# Antibody variants against a Methylovulum Roadblock/LAMTOR2 domain

The target was a Roadblock/LAMTOR2 domain-containing protein from Methylovulum. The site was a mostly helical face, formed where the N-terminal and C-terminal stretches of the sequence lay side by side, and the binder was an antibody Fv. All structures and effects described here are predictions from modelling, and none was checked by experiment.

Target sequence: MYSILEDLNNACSNIEASALISTDGMVIASVLPKGMNEDTFGAVSAALNSVGIQSIRDLADGVLEQIMVKSSRNYILMTQAGEESVLTVIMKSHTELEHVISNVKNAVEKMLLVA

Starting Fv: VH: QVQLVQSGAEVKKPGASVKVSCKASGYTFTSNIIHWVRQAPGQGLEWMGYIYVDESKAKYNEKFKGKATMTSDTSASTAYMELSSLRSDDTAVYYCARESYSSIYSLGYWGQGTTVTVSS VL: DIVMTQSPSTLSASVGDRVTITCKASQSISIALAWYQQKPGKAPKLLISDASKLQSGVPSRFSGSGSGTEFTLTISSLQPDDFATYFCQQTYGLPLTFGQGTKLEIK

The predicted pose of the binder on its target:
Amino acid sequence: MYSILEDLNNACSNIEASALISTDGMVIASVLPKGMNEDTFGAVSAALNSVGIQSIRDLADGVLEQIMVKSSRNYILMTQAGEESVLTVIMKSHTELEHVISNVKNAVEKMLLVA
Amino acid sequence: QVQLVQSGAEVKKPGASVKVSCKASGYTFTSNIIHWVRQAPGQGLEWMGYIYVDESKAKYNEKFKGKATMTSDTSASTAYMELSSLRSDDTAVYYCARESYSSIYSLGYWGQGTTVTVSS
Amino acid sequence: DIVMTQSPSTLSASVGDRVTITCKASQSISIALAWYQQKPGKAPKLLISDASKLQSGVPSRFSGSGSGTEFTLTISSLQPDDFATYFCQQTYGLPLTFGQGTKLEIK
């Protein structure tokens, strides 16, 4: 798991932090910058994922695939990694978003093989 | 510097099997994934699958399930592909490859290829 | 499976020419496309990933563009070393699939 995150971050220089998080908020693997709180990363990811699942189901009768959170300086991309995990990525900016989305999709496919 | 060195050319009769090796050197990837790609004479490239060398877990192109078996030896940093029940249309160059650092599933490092010839 | 269709199959050109090779995907693949060069008896060489990202050590005369279903590889001023066969490959999903190839020949 860690090696897949490391390869993802190497492929996408825009990625500042990445983590695979269980739906209950446990960090399964992470590549985080110094000073970033891993437990906060896990807890926030699980909370957003839970709300995301409920929102799409209740408002649109759909199945969650991704959550995107944009600020003036940052972009958070969360991608479903099977039924019990989410891959959360923090980007320095929203430039090259399609490159990141493509590589995150492929990283999730790799993670599911070894899970 | 990354190198992938493959075993030498093989000539086989129909019905035999062959095992191609691919040894990685000069770099340790954290993922350690080896892809296999074939090229029939005068033809294009076909992706056969990949293997996690350290976990010995493989994902196959459905077309090659039952034909190809991918294995690995972690201590030797070597991936293997065995082709069974060889037929004349299995004649091809078989490449191993590793992904580029710049993009997942883009193949940035290639072995020299192993020619497998199946003739009666 | 995602089918990749290249055109033309063969292209004749002279040194100094601008050439363009097209690759079409059977479904949208976003920007998930790679380009390779292959010379006779050699393994393919990765030129471009993610439609437009030039690989280290590849001359700047090579460029890629496109998204969705249609992609192009452009060589702005053809050099003698550029006569080879070129392949596109989708990196969108498994199984990975390649175009049939474009042979670039000297005129």

Binder residues carry H: for the heavy chain or L: for the light chain, and residues without a prefix belong to the target. Numbering is sequential along each chain and follows no antibody scheme. Each variant was a single replacement in the template, meaning the best design up to that point.

## CDR-H2 and CDR-L3 along the C-terminal stretch

H:Lys57Tyr was predicted to weaken binding severely. In the starting design, this CDR-H2 lysine only grazed Leu113, Val114 and Ala115 at the end of the target chain. With tyrosine there, the complex could not be modelled reliably, so there were no new contacts to compare. A rigid ring may have been harder to accommodate than a flexible, charged chain, but the faint original contacts did not explain so large a loss.

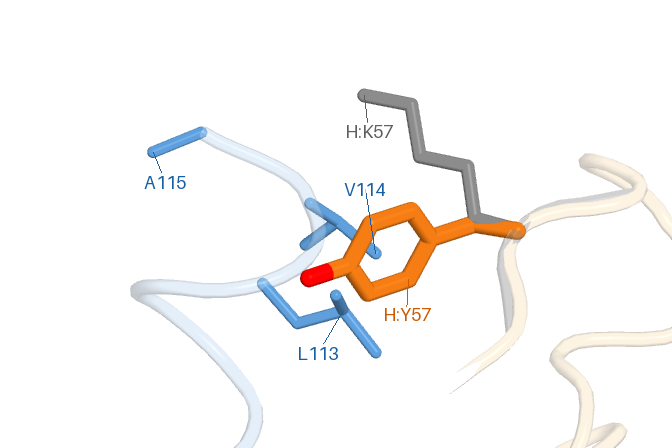
H:Lys57Tyr laid onto the template's pose, with the old side chain in gray, the new one in orange, and target residues Leu113, Val114 and Ala115 in blue. These views use one predicted model apiece and draw its polar contacts as dashes; the description keeps to bonds found in a majority of the models.

With L:Leu94Tyr, predicted affinity fell, and the starting design remained the template. The leucine, in CDR-L3, had made only glancing contact with Glu109, and the tyrosine variant gave no dependable pose. The larger side chain may have lacked room, since a residue that touches little is not necessarily surrounded by free space.

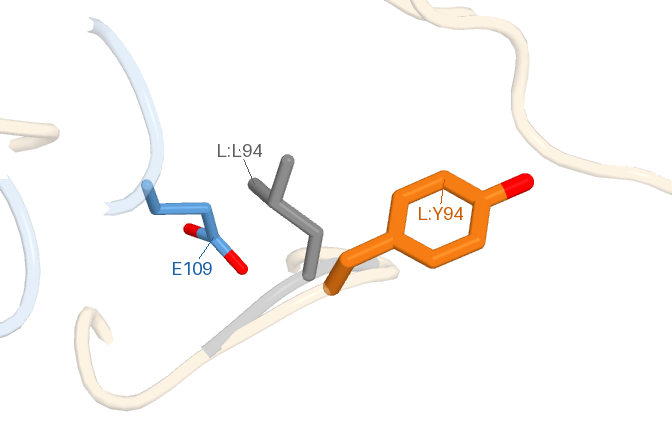
L:Leu94Tyr beside target residue Glu109.

## CDR-H1 and the surrounding loops

H:Ile33Phe was predicted to strengthen binding greatly, and it became the template. Isoleucine at this CDR-H1 position had rested against Lys110 alone. Phenylalanine kept that contact and also reached Ile4 and Val114, spanning the target's N-terminal and C-terminal helices. Lysine has a long hydrocarbon stem below its charge, so these residues together offered a greasy patch that probably suited a broad, flat ring.

Nearby, H:Tyr50 came to lie against Lys110 and H:Lys59 against Leu113. H:Ser31 gained a backbone hydrogen bond to Ser3 and lost its hydrogen bond to Asp7. Some of the predicted benefit may therefore have come from the neighbouring residues settling differently.

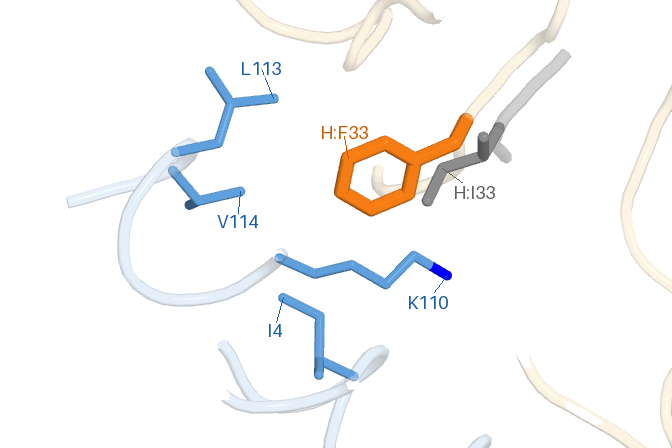
H:Ile33Phe with target residues Ile4, Lys110, Leu113 and Val114.

H:Tyr101Pro left predicted affinity about where it was, and was not carried forward. In the template, this CDR-H3 tyrosine only brushed Asn10 and Ala11, while the proline variant made a backbone-to-backbone hydrogen bond with Ala11. Proline has no amide hydrogen to donate, but its carbonyl can still accept a bond. The aromatic side chain apparently contributed little.

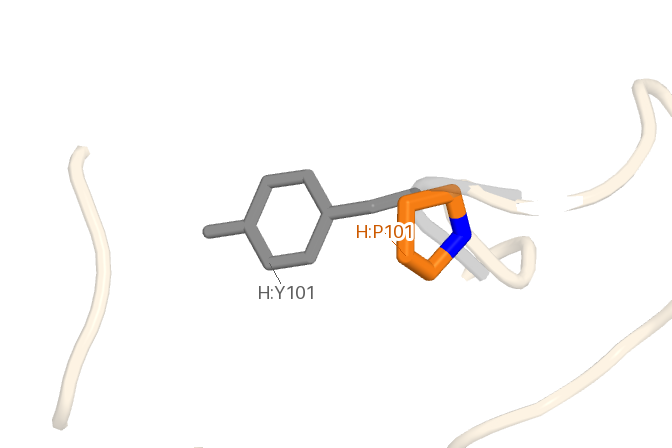
The H:Tyr101Pro replacement in close-up.

L:Tyr92His was expected neither to help nor to hurt, so the tyrosine stayed. Either residue at this CDR-L3 position lay against Lys105 and hydrogen-bonded to it through the binder's backbone. The smaller ring seemed sufficient for the job. Added packing against Glu109 by H:Tyr105 and L:Leu94 brought no clear advantage.

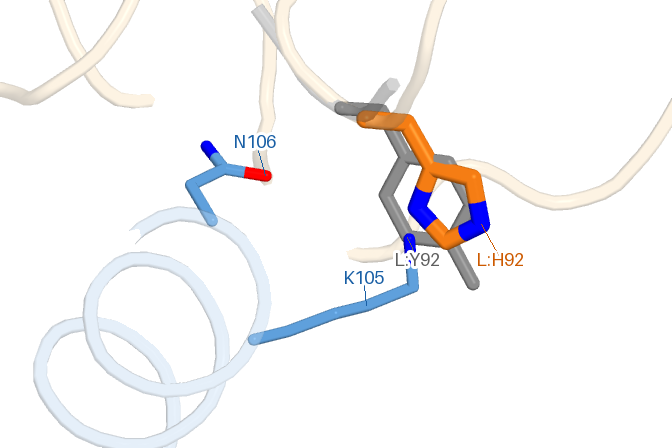
L:Tyr92His next to target residues Lys105 and Asn106.

Predicted affinity fell sharply with H:Phe33Asp. Where the phenylalanine had covered Ile4, Lys110 and Val114, the aspartate variant could not be placed on the target with any certainty. An acid near a lysine can look attractive on paper. However, aspartate is short and costly to strip of water, and it probably could not stand in for a ring on a largely nonpolar surface.

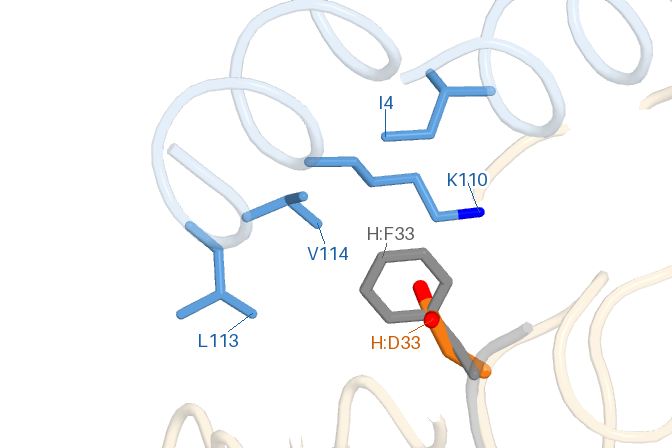
H:Phe33Asp superimposed on the template's pose, with target residues Ile4, Lys110, Leu113 and Val114.

## The light chain against the C-terminal helix

The L:Ile31Leu variant was predicted to bind about as well as the template, and was not kept. The CDR-L1 isoleucine had packed against Glu98 and His99, whereas leucine, which branches farther from the backbone, hardly met them. Since loosening this contact made no clear difference, it was probably a minor part of the interface.

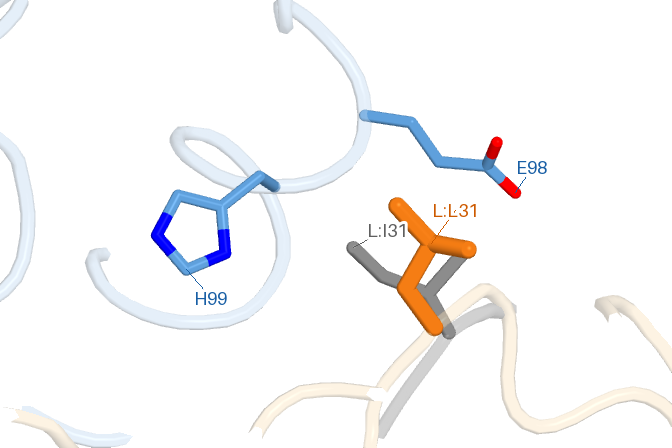
L:Ile31Leu alongside target residues Glu98 and His99.

L:Thr91Asn also made no real difference to predicted affinity. This CDR-L3 residue hydrogen-bonded to Asn106 through its backbone, and asparagine preserved the bond. L:Leu94 picked up a contact with Glu109, without evident benefit.

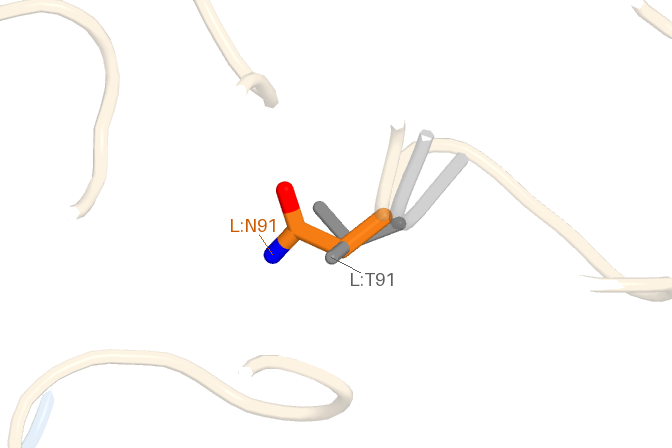
A close view of L:Thr91Asn.

For L:Thr91Ser, predicted binding was again essentially unchanged, and the template kept its threonine. The backbone bond to Asn106 survived the removal of the methyl group. Elsewhere, L:Leu94 gained packing against Glu109, and L:Lys53 lost a hydrogen bond to the backbone of Ala11. A position that works through its main chain can often accept several side chains, provided the loop holds its shape.

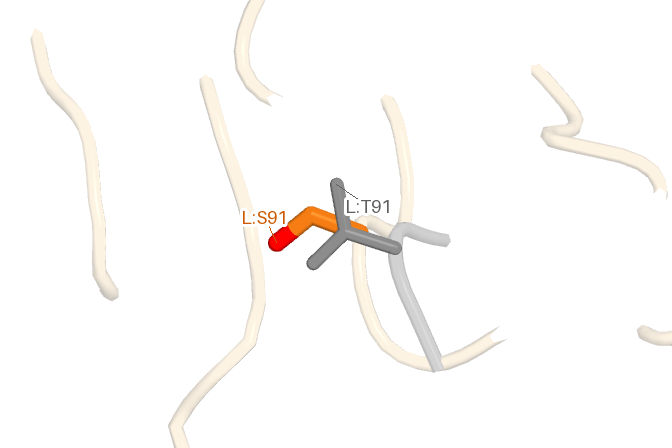
The old and new side chains of L:Thr91Ser.

## CDR-H3 and its light-chain neighbours

H:Tyr105Phe was predicted to bind better and became the new template, with H:Phe33 retained. The CDR-H3 tyrosine had lain against Asn106 and Lys110 and hydrogen-bonded to Glu109. Phenylalanine gave up that bond, kept the packing and extended it to Glu109. L:Leu94 also settled against Glu109, and L:Asp50 gained a hydrogen bond to Asn103, a pairing also seen in the starting design.

A hydroxyl at an interface has to trade its bonds to water for bonds to protein, and the exchange does not always pay. Here the ring was probably the useful part, and it may have seated more comfortably without the hydroxyl.

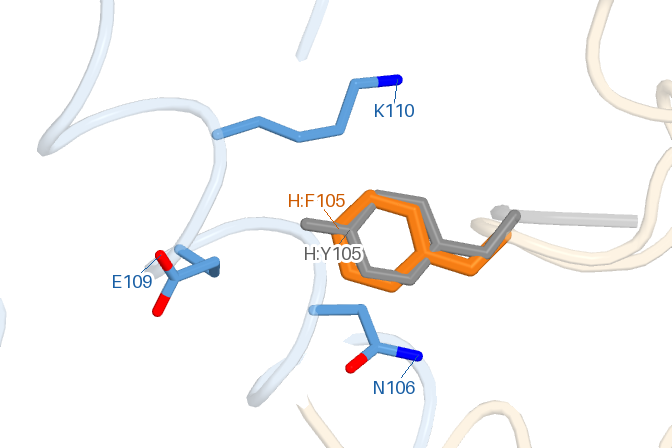
H:Tyr105Phe among target residues Asn106, Glu109 and Lys110.

L:Asp50Tyr was expected to hurt binding. The CDR-L2 aspartate had hydrogen-bonded to His99 and Asn103 while resting against His99. Tyrosine packed against both and still bonded to Asn103, but the bond to His99 disappeared, as did the one from L:Lys53 to the Ala11 backbone. A compact carboxylate seemed to match this polar spot better than a ring, whose extra packing did not make up the difference.

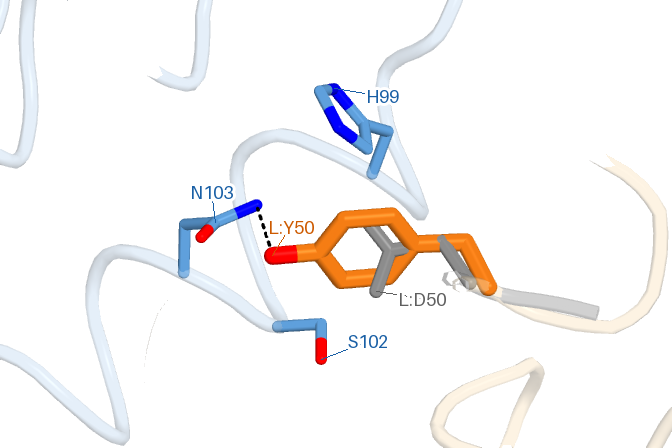
L:Asp50Tyr with target residues His99, Ser102 and Asn103.

Predicted affinity held roughly steady with L:Thr91Glu, which was not adopted. Like the other residues tried there, glutamate maintained the backbone bond to Asn106. H:Lys59 gained a salt bridge with Glu109, while Asn103 lost its packing with H:Ile104 and a hydrogen bond with L:Asp50. These shifts may have offset one another, or each may simply have been small.

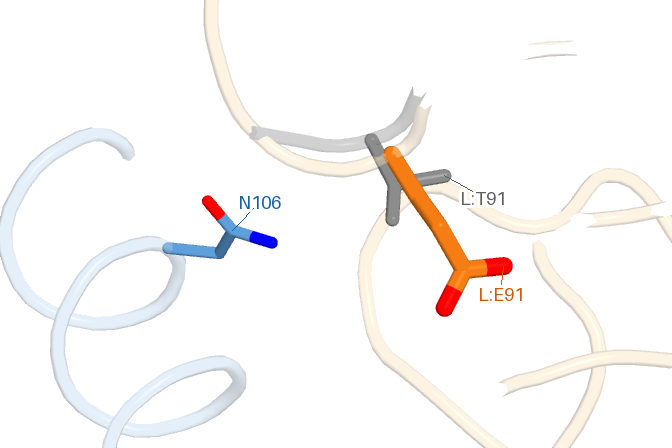
L:Thr91Glu near target residue Asn106.

## The heavy-chain loops across the two helices

With H:Phe33Leu, predicted affinity was lower than the template's. Leucine held on to Lys110 but no longer packed against Ile4 or Val114. The surroundings shifted too: H:Tyr50 came off Lys110, H:Ser31 lost its backbone bond to Ser3, and H:Lys57 lost its bond to the Ala115 backbone. H:Tyr52 gained a hydrogen bond to Ser3 and H:Glu55 met Val114, but H:Glu99 ended up close to the like charge of Asp7. Hydrophobic character alone appeared insufficient without the ring's reach.

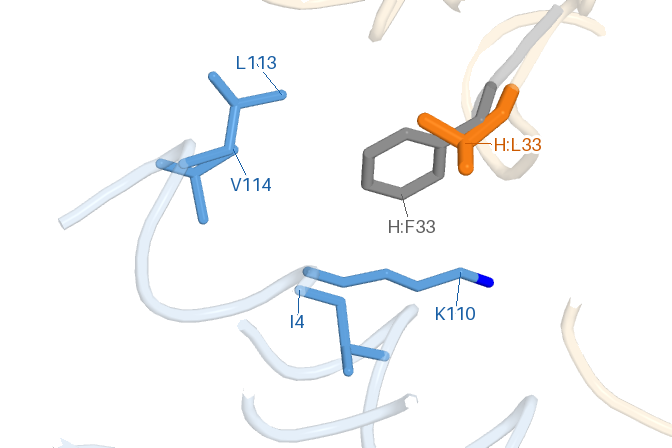
H:Phe33Leu facing target residues Ile4, Lys110, Leu113 and Val114.

The H:Ile104Trp variant was predicted to bind far worse. This CDR-H3 isoleucine had nestled among Leu8, Asn103, Asn106 and Ala107, with backbone hydrogen bonds to the asparagines. Tryptophan kept those bonds, lost the packing against Asn103, and spread onto Ile4, Asp7 and Lys110.

Despite this wider footprint, hydrogen bonds were lost across the interface: H:Ser31 to Ser3, L:Asp50 to Asn103, and L:Lys53 to Ala11. One plausible reading is that the bulky indole acted as a wedge, disturbing the fit of both antibody chains. Touching more of the target did not amount to fitting it better.

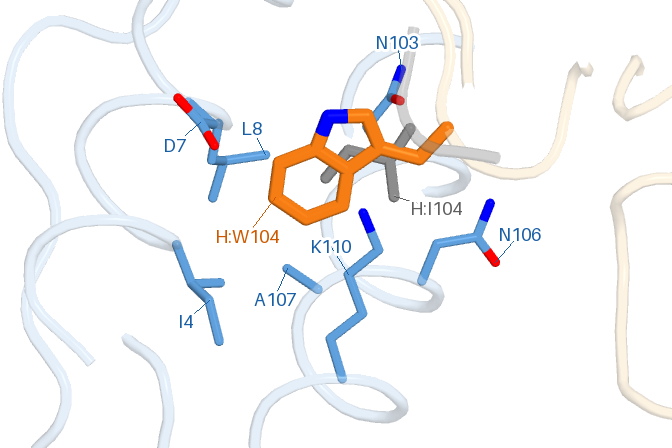
H:Ile104Trp surrounded by target residues Ile4, Asp7, Leu8, Asn103, Asn106, Ala107 and Lys110.

H:Phe105Gln was predicted to weaken binding by a wide margin. Glutamine still lay against Asn106 but lost the ring's contacts with Glu109 and Lys110, and H:Lys57 no longer bonded to the Ala115 backbone. Taken with the tyrosine comparison, this suggested that the position needed a broad nonpolar surface, even though the target residues around it were polar or charged. Their hydrocarbon portions were probably what the ring used.

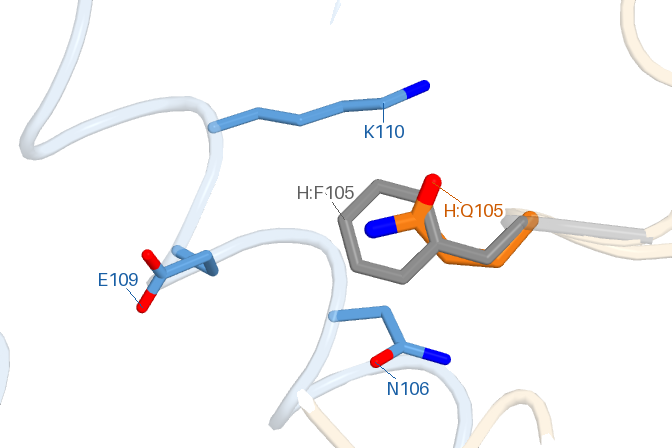
H:Phe105Gln beside target residues Asn106, Glu109 and Lys110.

H:Ser56Gly had no appreciable effect on predicted binding, and the serine was retained. Neither residue made a persistent contact with the target from this CDR-H2 position. H:Ile104 lost its packing against Asn103, at no apparent cost, which suggested that losing that contact was not by itself the trouble with tryptophan.

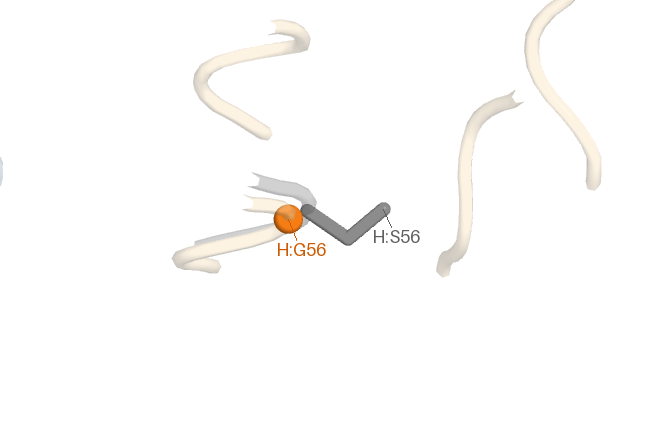
H:Ser56Gly seen at close range.

A steep fall in predicted affinity followed H:Phe33Val. The template's ring had bridged Ile4, Lys110 and Val114, and the valine variant yielded no trustworthy arrangement of the complex. Valine was presumably too short to span that patch, in keeping with isoleucine and leucine, which were longer and still packed only against Lys110.

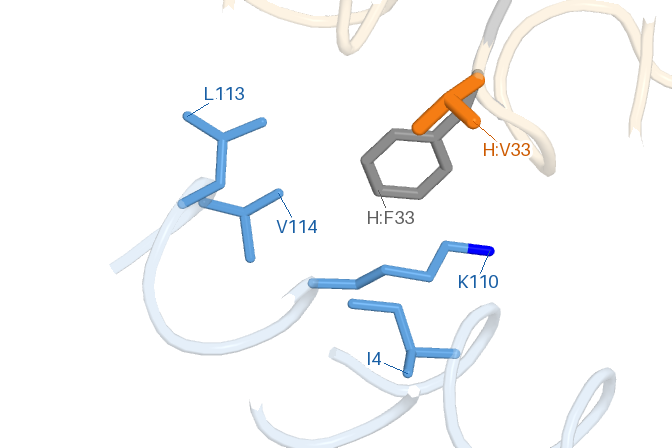
H:Phe33Val overlaid on the template's pose, with target residues Ile4, Lys110, Leu113 and Val114.

## The whole interface

The best design carried H:Ile33Phe and H:Tyr105Phe, with the light chain unchanged. Its predicted affinity was far higher than that of the starting Fv, and its interface was modelled with confidence.

Best design: VH: QVQLVQSGAEVKKPGASVKVSCKASGYTFTSNFIHWVRQAPGQGLEWMGYIYVDESKAKYNEKFKGKATMTSDTSASTAYMELSSLRSDDTAVYYCARESYSSIFSLGYWGQGTTVTVSS VL: DIVMTQSPSTLSASVGDRVTITCKASQSISIALAWYQQKPGKAPKLLISDASKLQSGVPSRFSGSGSGTEFTLTISSLQPDDFATYFCQQTYGLPLTFGQGTKLEIK

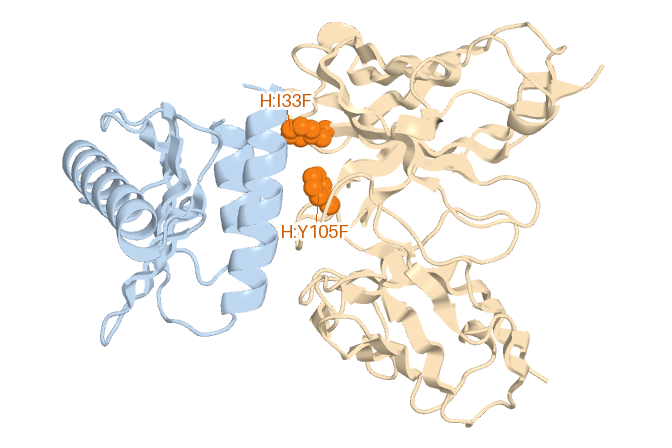
The whole complex, with the target in pale blue, the binder in pale orange, and the side chains from H:Ile33Phe and H:Tyr105Phe as orange spheres.

Against this target, the predictions favored well-sized nonpolar side chains on the heavy chain. H:Phe33 supplied a ring broad enough to join Ile4, Lys110 and Val114. H:Phe105 laid a ring without a hydroxyl over Asn106, Glu109 and Lys110, and H:Ile104 fitted a medium-sized aliphatic chain against Leu8 and Ala107. On the light chain, the small, acidic L:Asp50 was preferred to tyrosine beside His99 and Asn103. The modelled interface also included a salt bridge from H:Glu99 to Lys110 and packing by H:Tyr50 and H:Tyr52, although no variant tested their importance.

The predictions tolerated the replacements tried at H:Ser56, H:Tyr101, L:Ile31, L:Thr91 and L:Tyr92, where contacts were absent, peripheral or made at least partly through the backbone. They favored avoiding smaller or acidic residues in place of H:Phe33, a flexible polar chain in place of H:Phe105, tryptophan's bulk at H:Ile104, and tyrosine at H:Lys57, L:Asp50 or L:Leu94.